# Antibody substitutions against a bacterial glutaredoxin

The target is a bacterial glutaredoxin: MLKIEIYTKKTCPYCHQAKDFLNKKGVAFQEISIDNSKIKRQEMIERAGSKTVPQIFINDKPIGGYDDLLSLDNQKKLNTFGL

Starting Fv, with heavy (HC) and light (LC) chains each numbered sequentially: VH: EVQLVESGGGLVQPGGSLRLSCAASGFTFSDSDMNWVRQAPGKGLEWVGEIYDKIDSYTTHYAESVKGRFTISRDDSKNSLYLQMNSLKTEDTAVYYCARLESFPPLLPNPDEYKDPWGQGTTVTVSS VL: DIVMTQTPLSLSVTPGQPASISCKSSQSLVTFMGRINLNWVLQKPGQSPQRLIYEASNRDSGVPDRFSGSGSGTDFTLKISRVEAEDVGVYYCMQNLEHITFGQGTKLEIK

The predicted pose of the binder on its target:
Amino acid sequence: MLKIEIYTKKTCPYCHQAKDFLNKKGVAFQEISIDNSKIKRQEMIERAGSKTVPQIFINDKPIGGYDDLLSLDNQKKLNTFGL
Amino acid sequence: EVQLVESGGGLVQPGGSLRLSCAASGFTFSDSDMNWVRQAPGKGLEWVGEIYDKIDSYTTHYAESVKGRFTISRDDSKNSLYLQMNSLKTEDTAVYYCARLESFPPLLPNPDEYKDPWGQGTTVTVSS
Amino acid sequence: DIVMTQTPLSLSVTPGQPASISCKSSQSLVTFMGRINLNWVLQKPGQSPQRLIYEASNRDSGVPDRFSGSGSGTDFTLKISRVEAEDVGVYYCMQNLEHITFGQGTKLEIK
């Protein structure tokens, strides 16, 4: 079962692009907003090792942001993560 | 050496305004979330507010006791943190400290950032 | 807000004897990844606060090993195995999970 999580802020263009990418792949994902939760912001930073959004996780493995997602797609490696 | 130095304290009348400054050195200030903490005479430590770094758009949060009256800002090019205090009340009388107090493990490019420094404080007295 | 409750608020200890300070939080201070957002801060007379312990049990550089922190979840303890004259001051527990909140402080004195 594929588990996809994306941490976002509402003022984040790359977050919208990452969600659009995942929607075009036909995969479900859970969006986790950090706009009003310091606890969720801290959770993201601990899991990702980064303060930036978006941060994408597939089956609890950190993928990175939108640029990283695109890089994996261009290298035809997304299927190794179940996409 | 990691240092935080507060300045700008003084005597002010109720309803007045005062601007505090905090000069930072010895760590990567621009990568740090920063805080103001105060201590009224003979009382404990009280958090005043925070400001995030540039990655989080310098977002600020405030204790209810100061919300709407105090504004935190920063200038990363000068390694400086500021507290603008308006509509001051006698209960705002305190020593004011700037401090890092990060709410997550430091992303450690520099071991000295792990020491979590406090400044020496600057005194604000609000009195008729 | 996360409420931090310290006990005792005052402690008078004979030199060489142990001291123990309790801190309780109104909610768990443990993050998703297991990090514990509890710190101990000492304010010596006439000085600025200084952190002693971070993440419940880790001593800062230069802190003597007679200081130890323990606990998880909502219940935390700072212990001093043998109190010395230089240990006098006010000890605060501090959470940094959701903003910042301090306990009321524990004043340690030598009797």

Every structure and effect on binding described here is computed, not measured.

## LC L97F

LC Leu97 lies in CDR-L3 and has no assignable contacts, because the starting antibody cannot be placed reliably on the target. Following L97F, the antibody is predicted to bind about as strongly as before. Its placement stays uncertain, and the start remains the baseline.

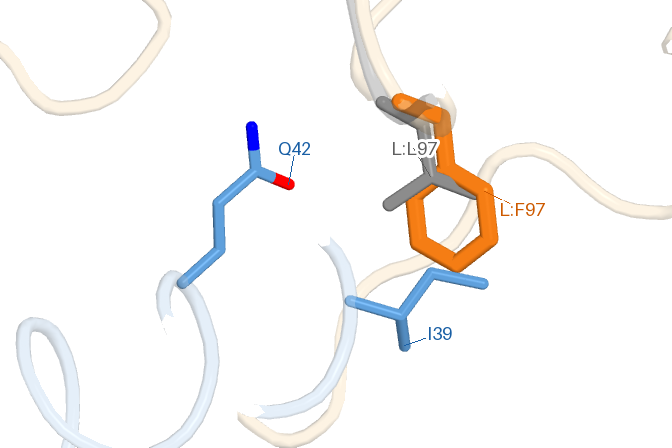
LC L97F near target Ile39 and Gln42, with the old side chain gray, the new orange and target residues blue. Each close-up shows one of several predicted models, with close polar atoms joined by dashes; some don't hold up in repeat predictions, and the text doesn't count them.

## HC P106F

HC Pro106, in CDR-H3, likewise has no reliable contacts. Our model suggests that P106F enhances recognition of the target. The phenylalanine rests against target Ile45 and Glu46; its larger nonpolar surface, or release from proline's backbone constraint, may help seat the loop. This mutant becomes the baseline.

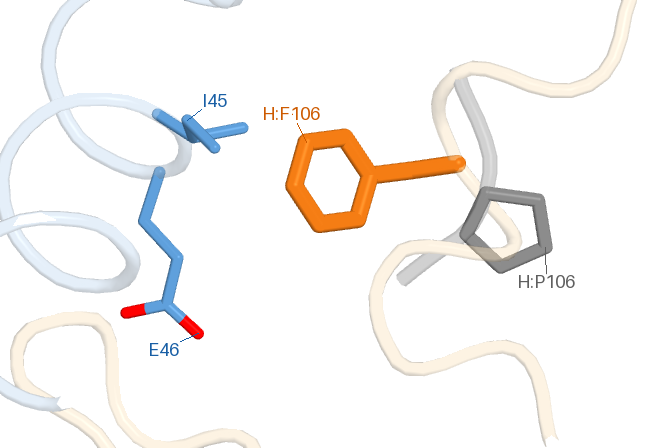
HC P106F beside target Ile45 and Glu46.

## HC D33E + F104N

HC Asp33 (CDR-H1) forms salt bridges with target Arg41 and Lys51, while HC Phe104 (CDR-H3) touches target Gln42, Ile45 and Lys51. The mutant's predicted binding parallels the baseline's, so neither substitution is kept. Glutamate preserves both bridges. Asparagine retains target Ile45 and hydrogen-bonds to Gln42, perhaps offsetting reduced contact with Lys51.

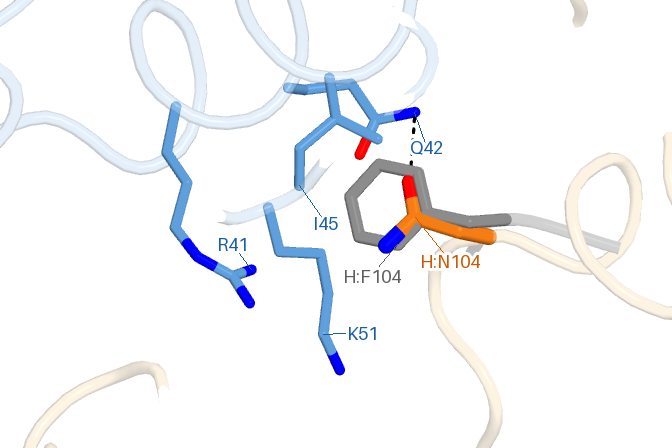
HC F104N among target Arg41, Gln42, Ile45 and Lys51.

## HC D56Q + F106N

HC Asp56 (CDR-H2) pairs with target Lys9 and Arg41, and HC Phe106 covers target Ile45 and Glu46. For this mutant, modelled association is disfavored relative to the baseline, which stands. No dependable pose emerges. Losing the charge, the ring or both could be responsible.

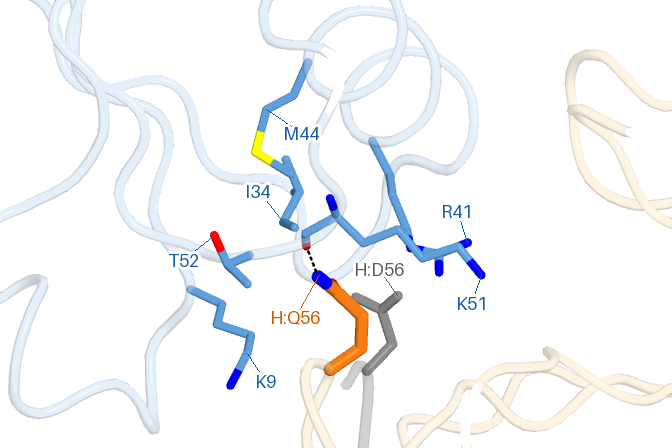
HC D56Q near target Lys9, Arg41, Lys51 and Thr52.

## LC F32Y + L97Y

LC Phe32 (CDR-L1) lies against target Glu43 and Arg47, with a backbone hydrogen bond to Glu46; LC Leu97 touches target Ile39. Set against the baseline, this mutant is a stronger predicted binder, and both substitutions carry forward. The tyrosines keep the same partners, so contacts do not explain the gain.

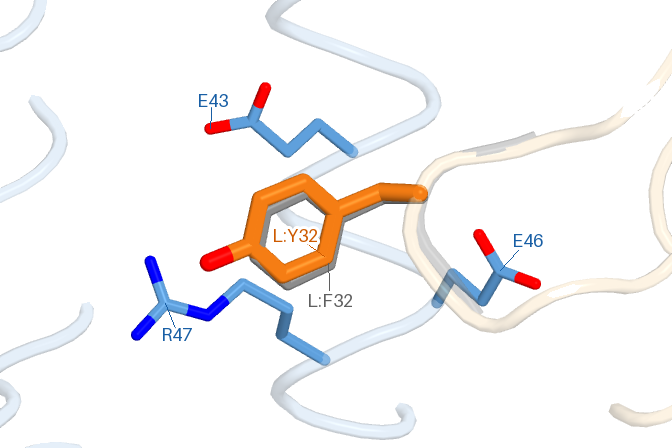
LC F32Y beside target Glu43, Glu46 and Arg47.

## HC I55V + LC Y32R + LC N37S

HC Ile55 (CDR-H2) contacts target Lys9, Lys51 and Thr52. In CDR-L1, LC Tyr32 meets target Glu43, Glu46 and Arg47, and LC Asn37 hydrogen-bonds to target Gln42. Following these substitutions, the antibody is predicted to bind far more weakly, and all are dropped.

Valine preserves its contacts, but serine loses target Gln42. Arginine gains salt bridges to target Glu5, Glu43 and Asp60, yet approaches the positive Lys3 and Arg47. Repulsion and the loop's lost bonds to target Gln42 and Glu46 may outweigh those bridges.

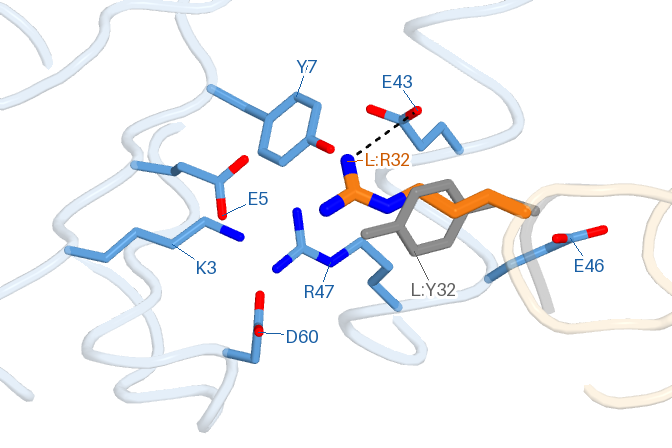
LC Y32R among target Lys3, Glu5, Glu43, Arg47 and Asp60.

## HC D56E + F106N + L107W

HC Asp56 bridges target Lys9 and Arg41, HC Phe106 covers target Ile45 and Glu46, and HC Leu107 (CDR-H3) nestles against target Ile45, Gly49 and Lys51. Our model suggests that the combination greatly hinders recognition, so the baseline holds. Placement becomes uncertain, possibly because removing one ring and adding a bulkier one next door spoils the loop's fit.

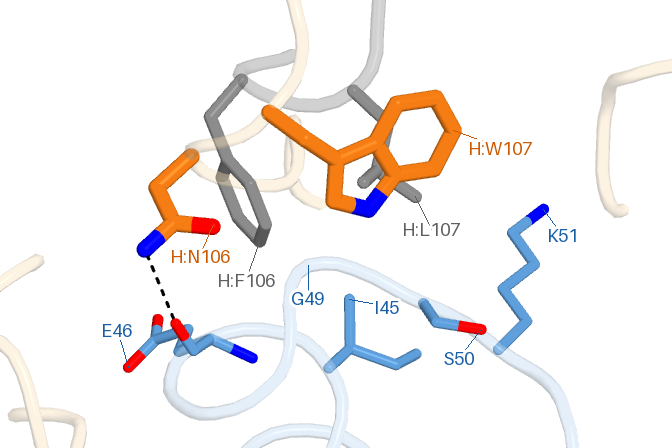
HC L107W and F106N near target Ile45, Glu46, Gly49 and Lys51.

## HC D33E + F104Y

HC Asp33 pairs with target Arg41 and Lys51; HC Phe104 touches both, plus target Gln42 and Ile45. The mutant's computed binding roughly matches the baseline's, and it is set aside. The bridges persist and tyrosine hydrogen-bonds to target Arg41. Losses elsewhere, including HC Asp31's backbone hydrogen bond to target Lys51, may cancel that gain.

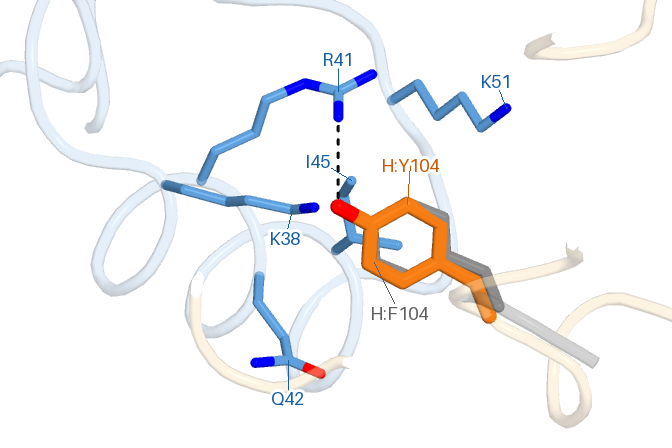
HC F104Y among target Arg41, Gln42, Ile45 and Lys51.

## HC D33W + HC L107K + LC G34Y

HC Asp33 bridges target Arg41 and Lys51, HC Leu107 meets target Ile45, Gly49 and Lys51, and LC Gly34 (CDR-L1) grazes target Glu46. For this mutant, predicted association is strongly disfavored, and the baseline stays. There is no trustworthy pose, but removing an acid and adding a base near target Lys51 plausibly hurts, as might the added bulk.

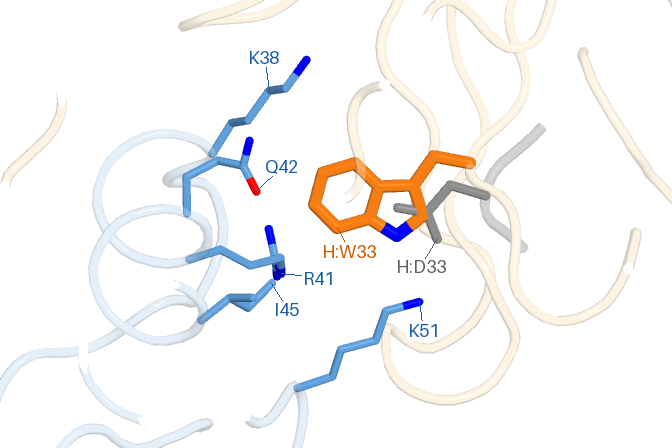
HC D33W near target Lys38, Arg41 and Lys51.

## HC D31S + I55V

HC Asp31 (CDR-H1) and HC Ile55 make backbone hydrogen bonds to target Lys51 and Lys9, respectively; the isoleucine also touches target Lys51 and Thr52. The mutant is a roughly equivalent predicted binder and is not adopted. These contacts survive, although HC Phe104 loses some packing. Backbone bonds probably depend little on these side chains.

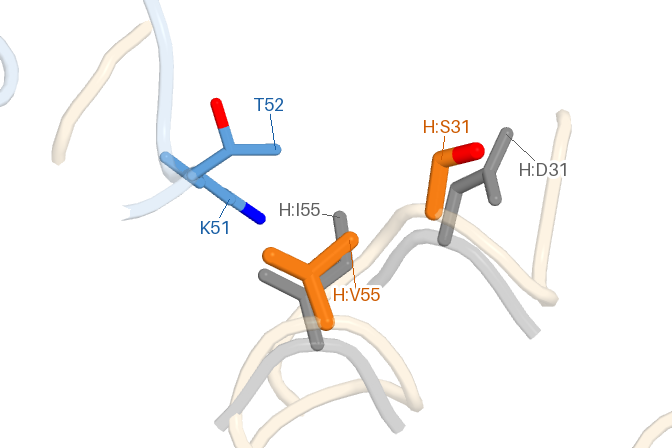
HC I55V and D31S beside target Lys51 and Thr52.

## LC R35K

LC Arg35 (CDR-L1) leans on target Glu46 and forms a salt bridge with it. Following R35K, the antibody is predicted to bind more weakly, so arginine stays. Lysine still touches the glutamate but loses the bridge, and LC Tyr32's backbone bond to it disappears. Arginine's reach and broad guanidinium group apparently matter beyond charge alone.

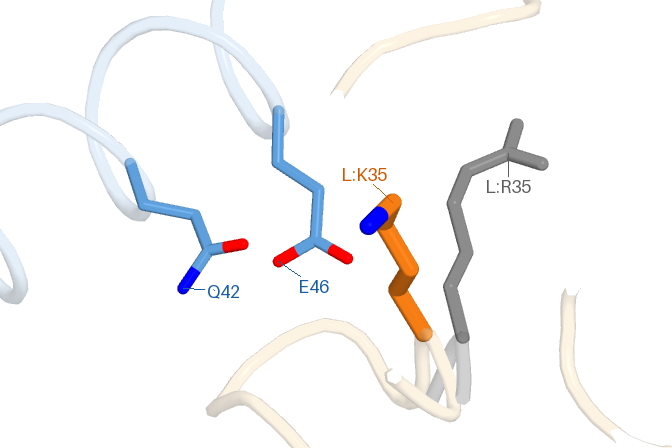
LC R35K near target Gln42 and Glu46.

## HC F104Y + LC H99D

HC Phe104 contacts target Arg41, Gln42, Ile45 and Lys51, whereas LC His99 (CDR-L3) only brushes target Lys38. Our model suggests that this pair enhances recognition, making it the baseline. The aspartate forms a salt bridge with target Lys38, while HC Tyr104 and HC Tyr52 gain hydrogen bonds to target Arg41. Better polar pairing with this basic patch is a plausible cause, though neither substitution is tested alone.

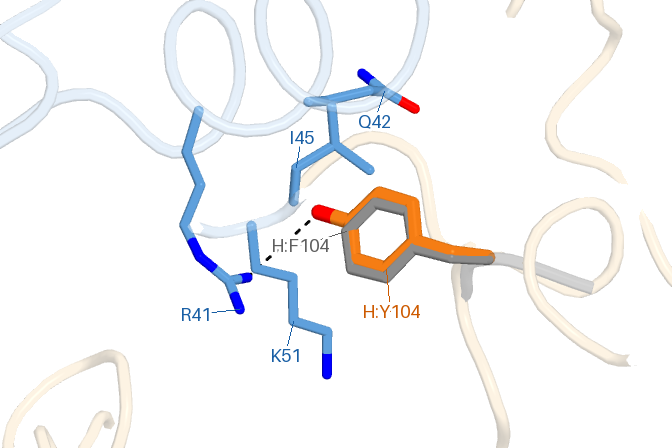
HC F104Y beside target Arg41, Gln42, Ile45 and Lys51.

## HC D33E + I55V + Y104F

HC Asp33 bridges target Arg41 and Lys51, and HC Ile55 contacts target Lys9, Lys51 and Thr52. HC Tyr104 hydrogen-bonds to target Arg41 and touches Gln42 and Ile45. In predicted binding, the mutant outperforms the baseline and replaces it. Glutamate and valine keep their predecessors' partners, while phenylalanine trades the hydrogen bond for packing against target Lys51. The combined fit may be better, but no single substitution can take credit.

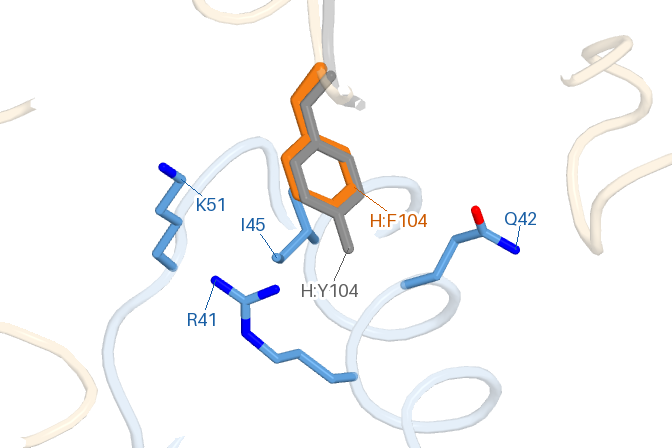
HC Y104F among target Arg41, Gln42, Ile45 and Lys51.

## HC N110P

HC Asn110 (CDR-H3) makes no persistent target contact. With N110P, modelled association is strongly disfavored, so asparagine stays. Proline makes no lasting contact either, yet HC Glu33, Val55 and Leu107 lose their links to target Lys51, Lys9 and Ile45, respectively. Its rigid backbone probably reshapes the loop and disturbs the interface indirectly.

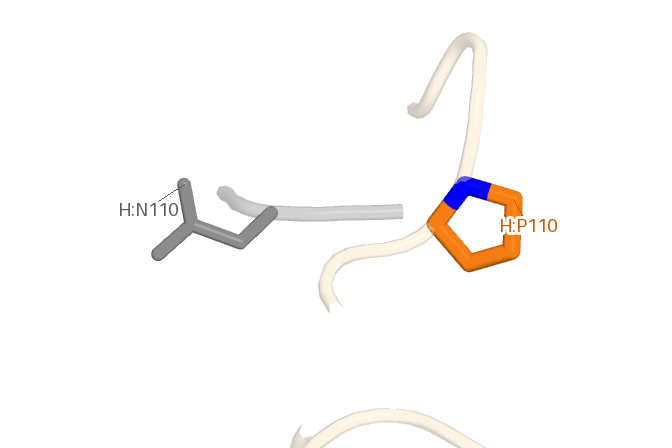
HC N110P, with the old binder overlaid on the new pose and no target residue close enough to draw.

## HC L107V

HC Leu107 sits against target Ile45, Gly49 and Lys51. Set against the baseline, L107V is a far weaker predicted binder and is discarded. Valine only skims those residues, suggesting that a nonpolar side chain here also needs leucine's reach.

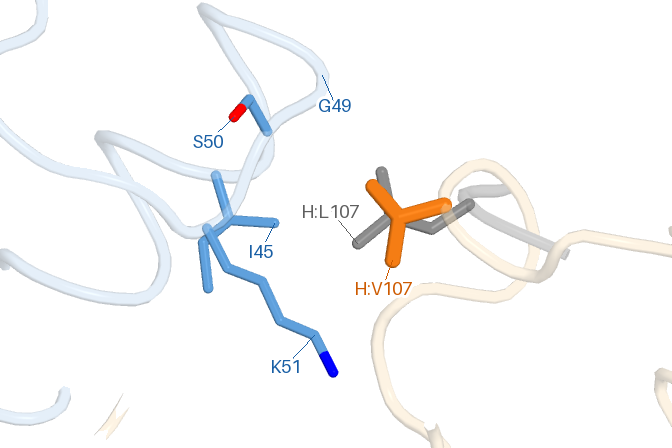
HC L107V near target Ile45, Gly49, Ser50 and Lys51.

## LC T31P + Y32F

LC Thr31 (CDR-L1) touches target Gln42 and hydrogen-bonds to Glu46; LC Tyr32 contacts target Glu43, Glu46 and Arg47. Following these substitutions, predicted binding weakens, and the baseline remains. Proline disengages, while phenylalanine keeps its packing but loses the backbone bond to target Glu46. A looser hold on that glutamate is the likely cost.

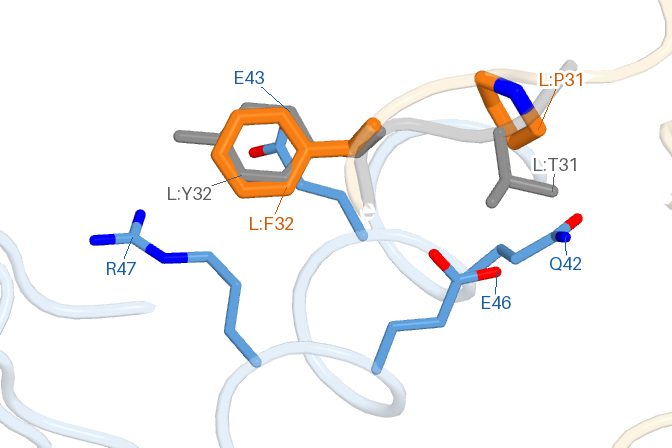
LC Y32F and T31P beside target Gln42, Glu43, Glu46 and Arg47.

## HC F104N + LC E98D

HC Phe104 covers target Gln42, Ile45 and Lys51, and LC Glu98 (CDR-L3) rests on target Ile39. The mutant's computed binding falls far below the baseline's, so it is dropped. Asparagine hydrogen-bonds to target Gln42 but loses Lys51, the shorter aspartate leaves target Ile39, and LC Asn37 releases target Gln42. Since HC F104N is tolerated alongside HC D33E earlier, LC E98D or the changed background may contribute.

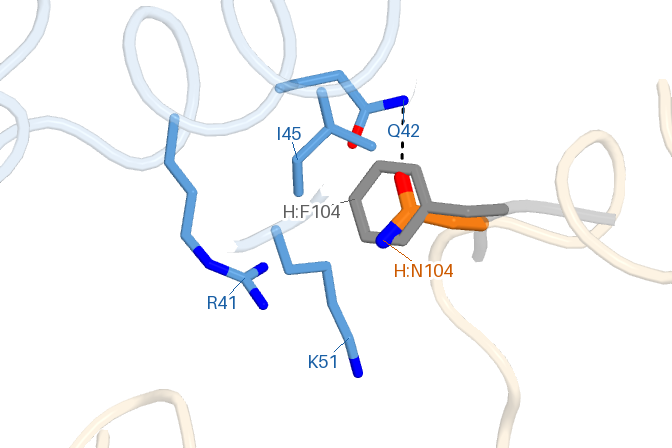
HC F104N near target Arg41, Gln42, Ile45 and Lys51.

## What this target wants from a binder

The best design carries HC D33E + I55V + P106F and LC F32Y + L97Y + H99D. It has a confidently modelled interface and is predicted to bind far better than the start.

Its sequence is: VH: EVQLVESGGGLVQPGGSLRLSCAASGFTFSDSEMNWVRQAPGKGLEWVGEIYDKVDSYTTHYAESVKGRFTISRDDSKNSLYLQMNSLKTEDTAVYYCARLESFPFLLPNPDEYKDPWGQGTTVTVSS VL: DIVMTQTPLSLSVTPGQPASISCKSSQSLVTYMGRINLNWVLQKPGQSPQRLIYEASNRDSGVPDRFSGSGSGTDFTLKISRVEAEDVGVYYCMQNYEDITFGQGTKLEIK

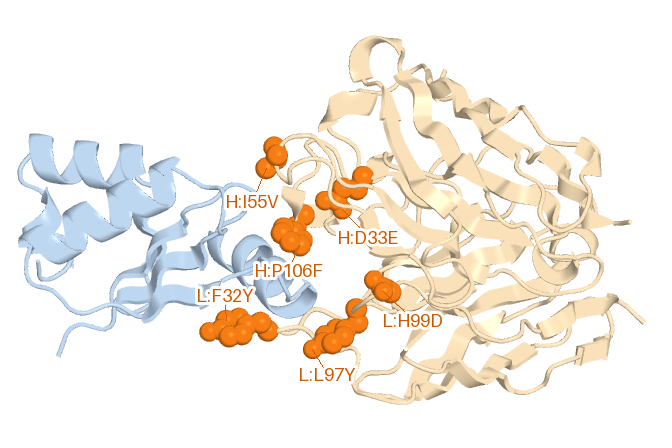
The final complex, with the target pale blue, the binder pale orange and side chains that differ from the start as orange spheres.

The predictions favor acids facing the target's basic residues: HC Glu33, Asp53 and Asp56 around target Lys9, Arg41 and Lys51, and HC Glu50 and LC Asp99 at target Lys38. Around target Ile45, they favor nonpolar side chains, especially HC Phe106 and Leu107, while HC position 104 is more dependent on context.

Target Glu46 is best met by hydrogen bonds from LC residues 31 to 33 and a salt bridge from LC Arg35. LC Asn37 supplies a polar partner for target Gln42, and LC Tyr32 and Tyr97, favored as a pair, cover target Glu43, Arg47 and Ile39.

The predictions disfavor shortening HC Leu107, replacing LC Arg35 with lysine, and placing proline at HC position 110. Combined substitutions also caution against proline at LC position 31, positive charge near target Arg47 or Lys51, and removing the acids that face target Arg41.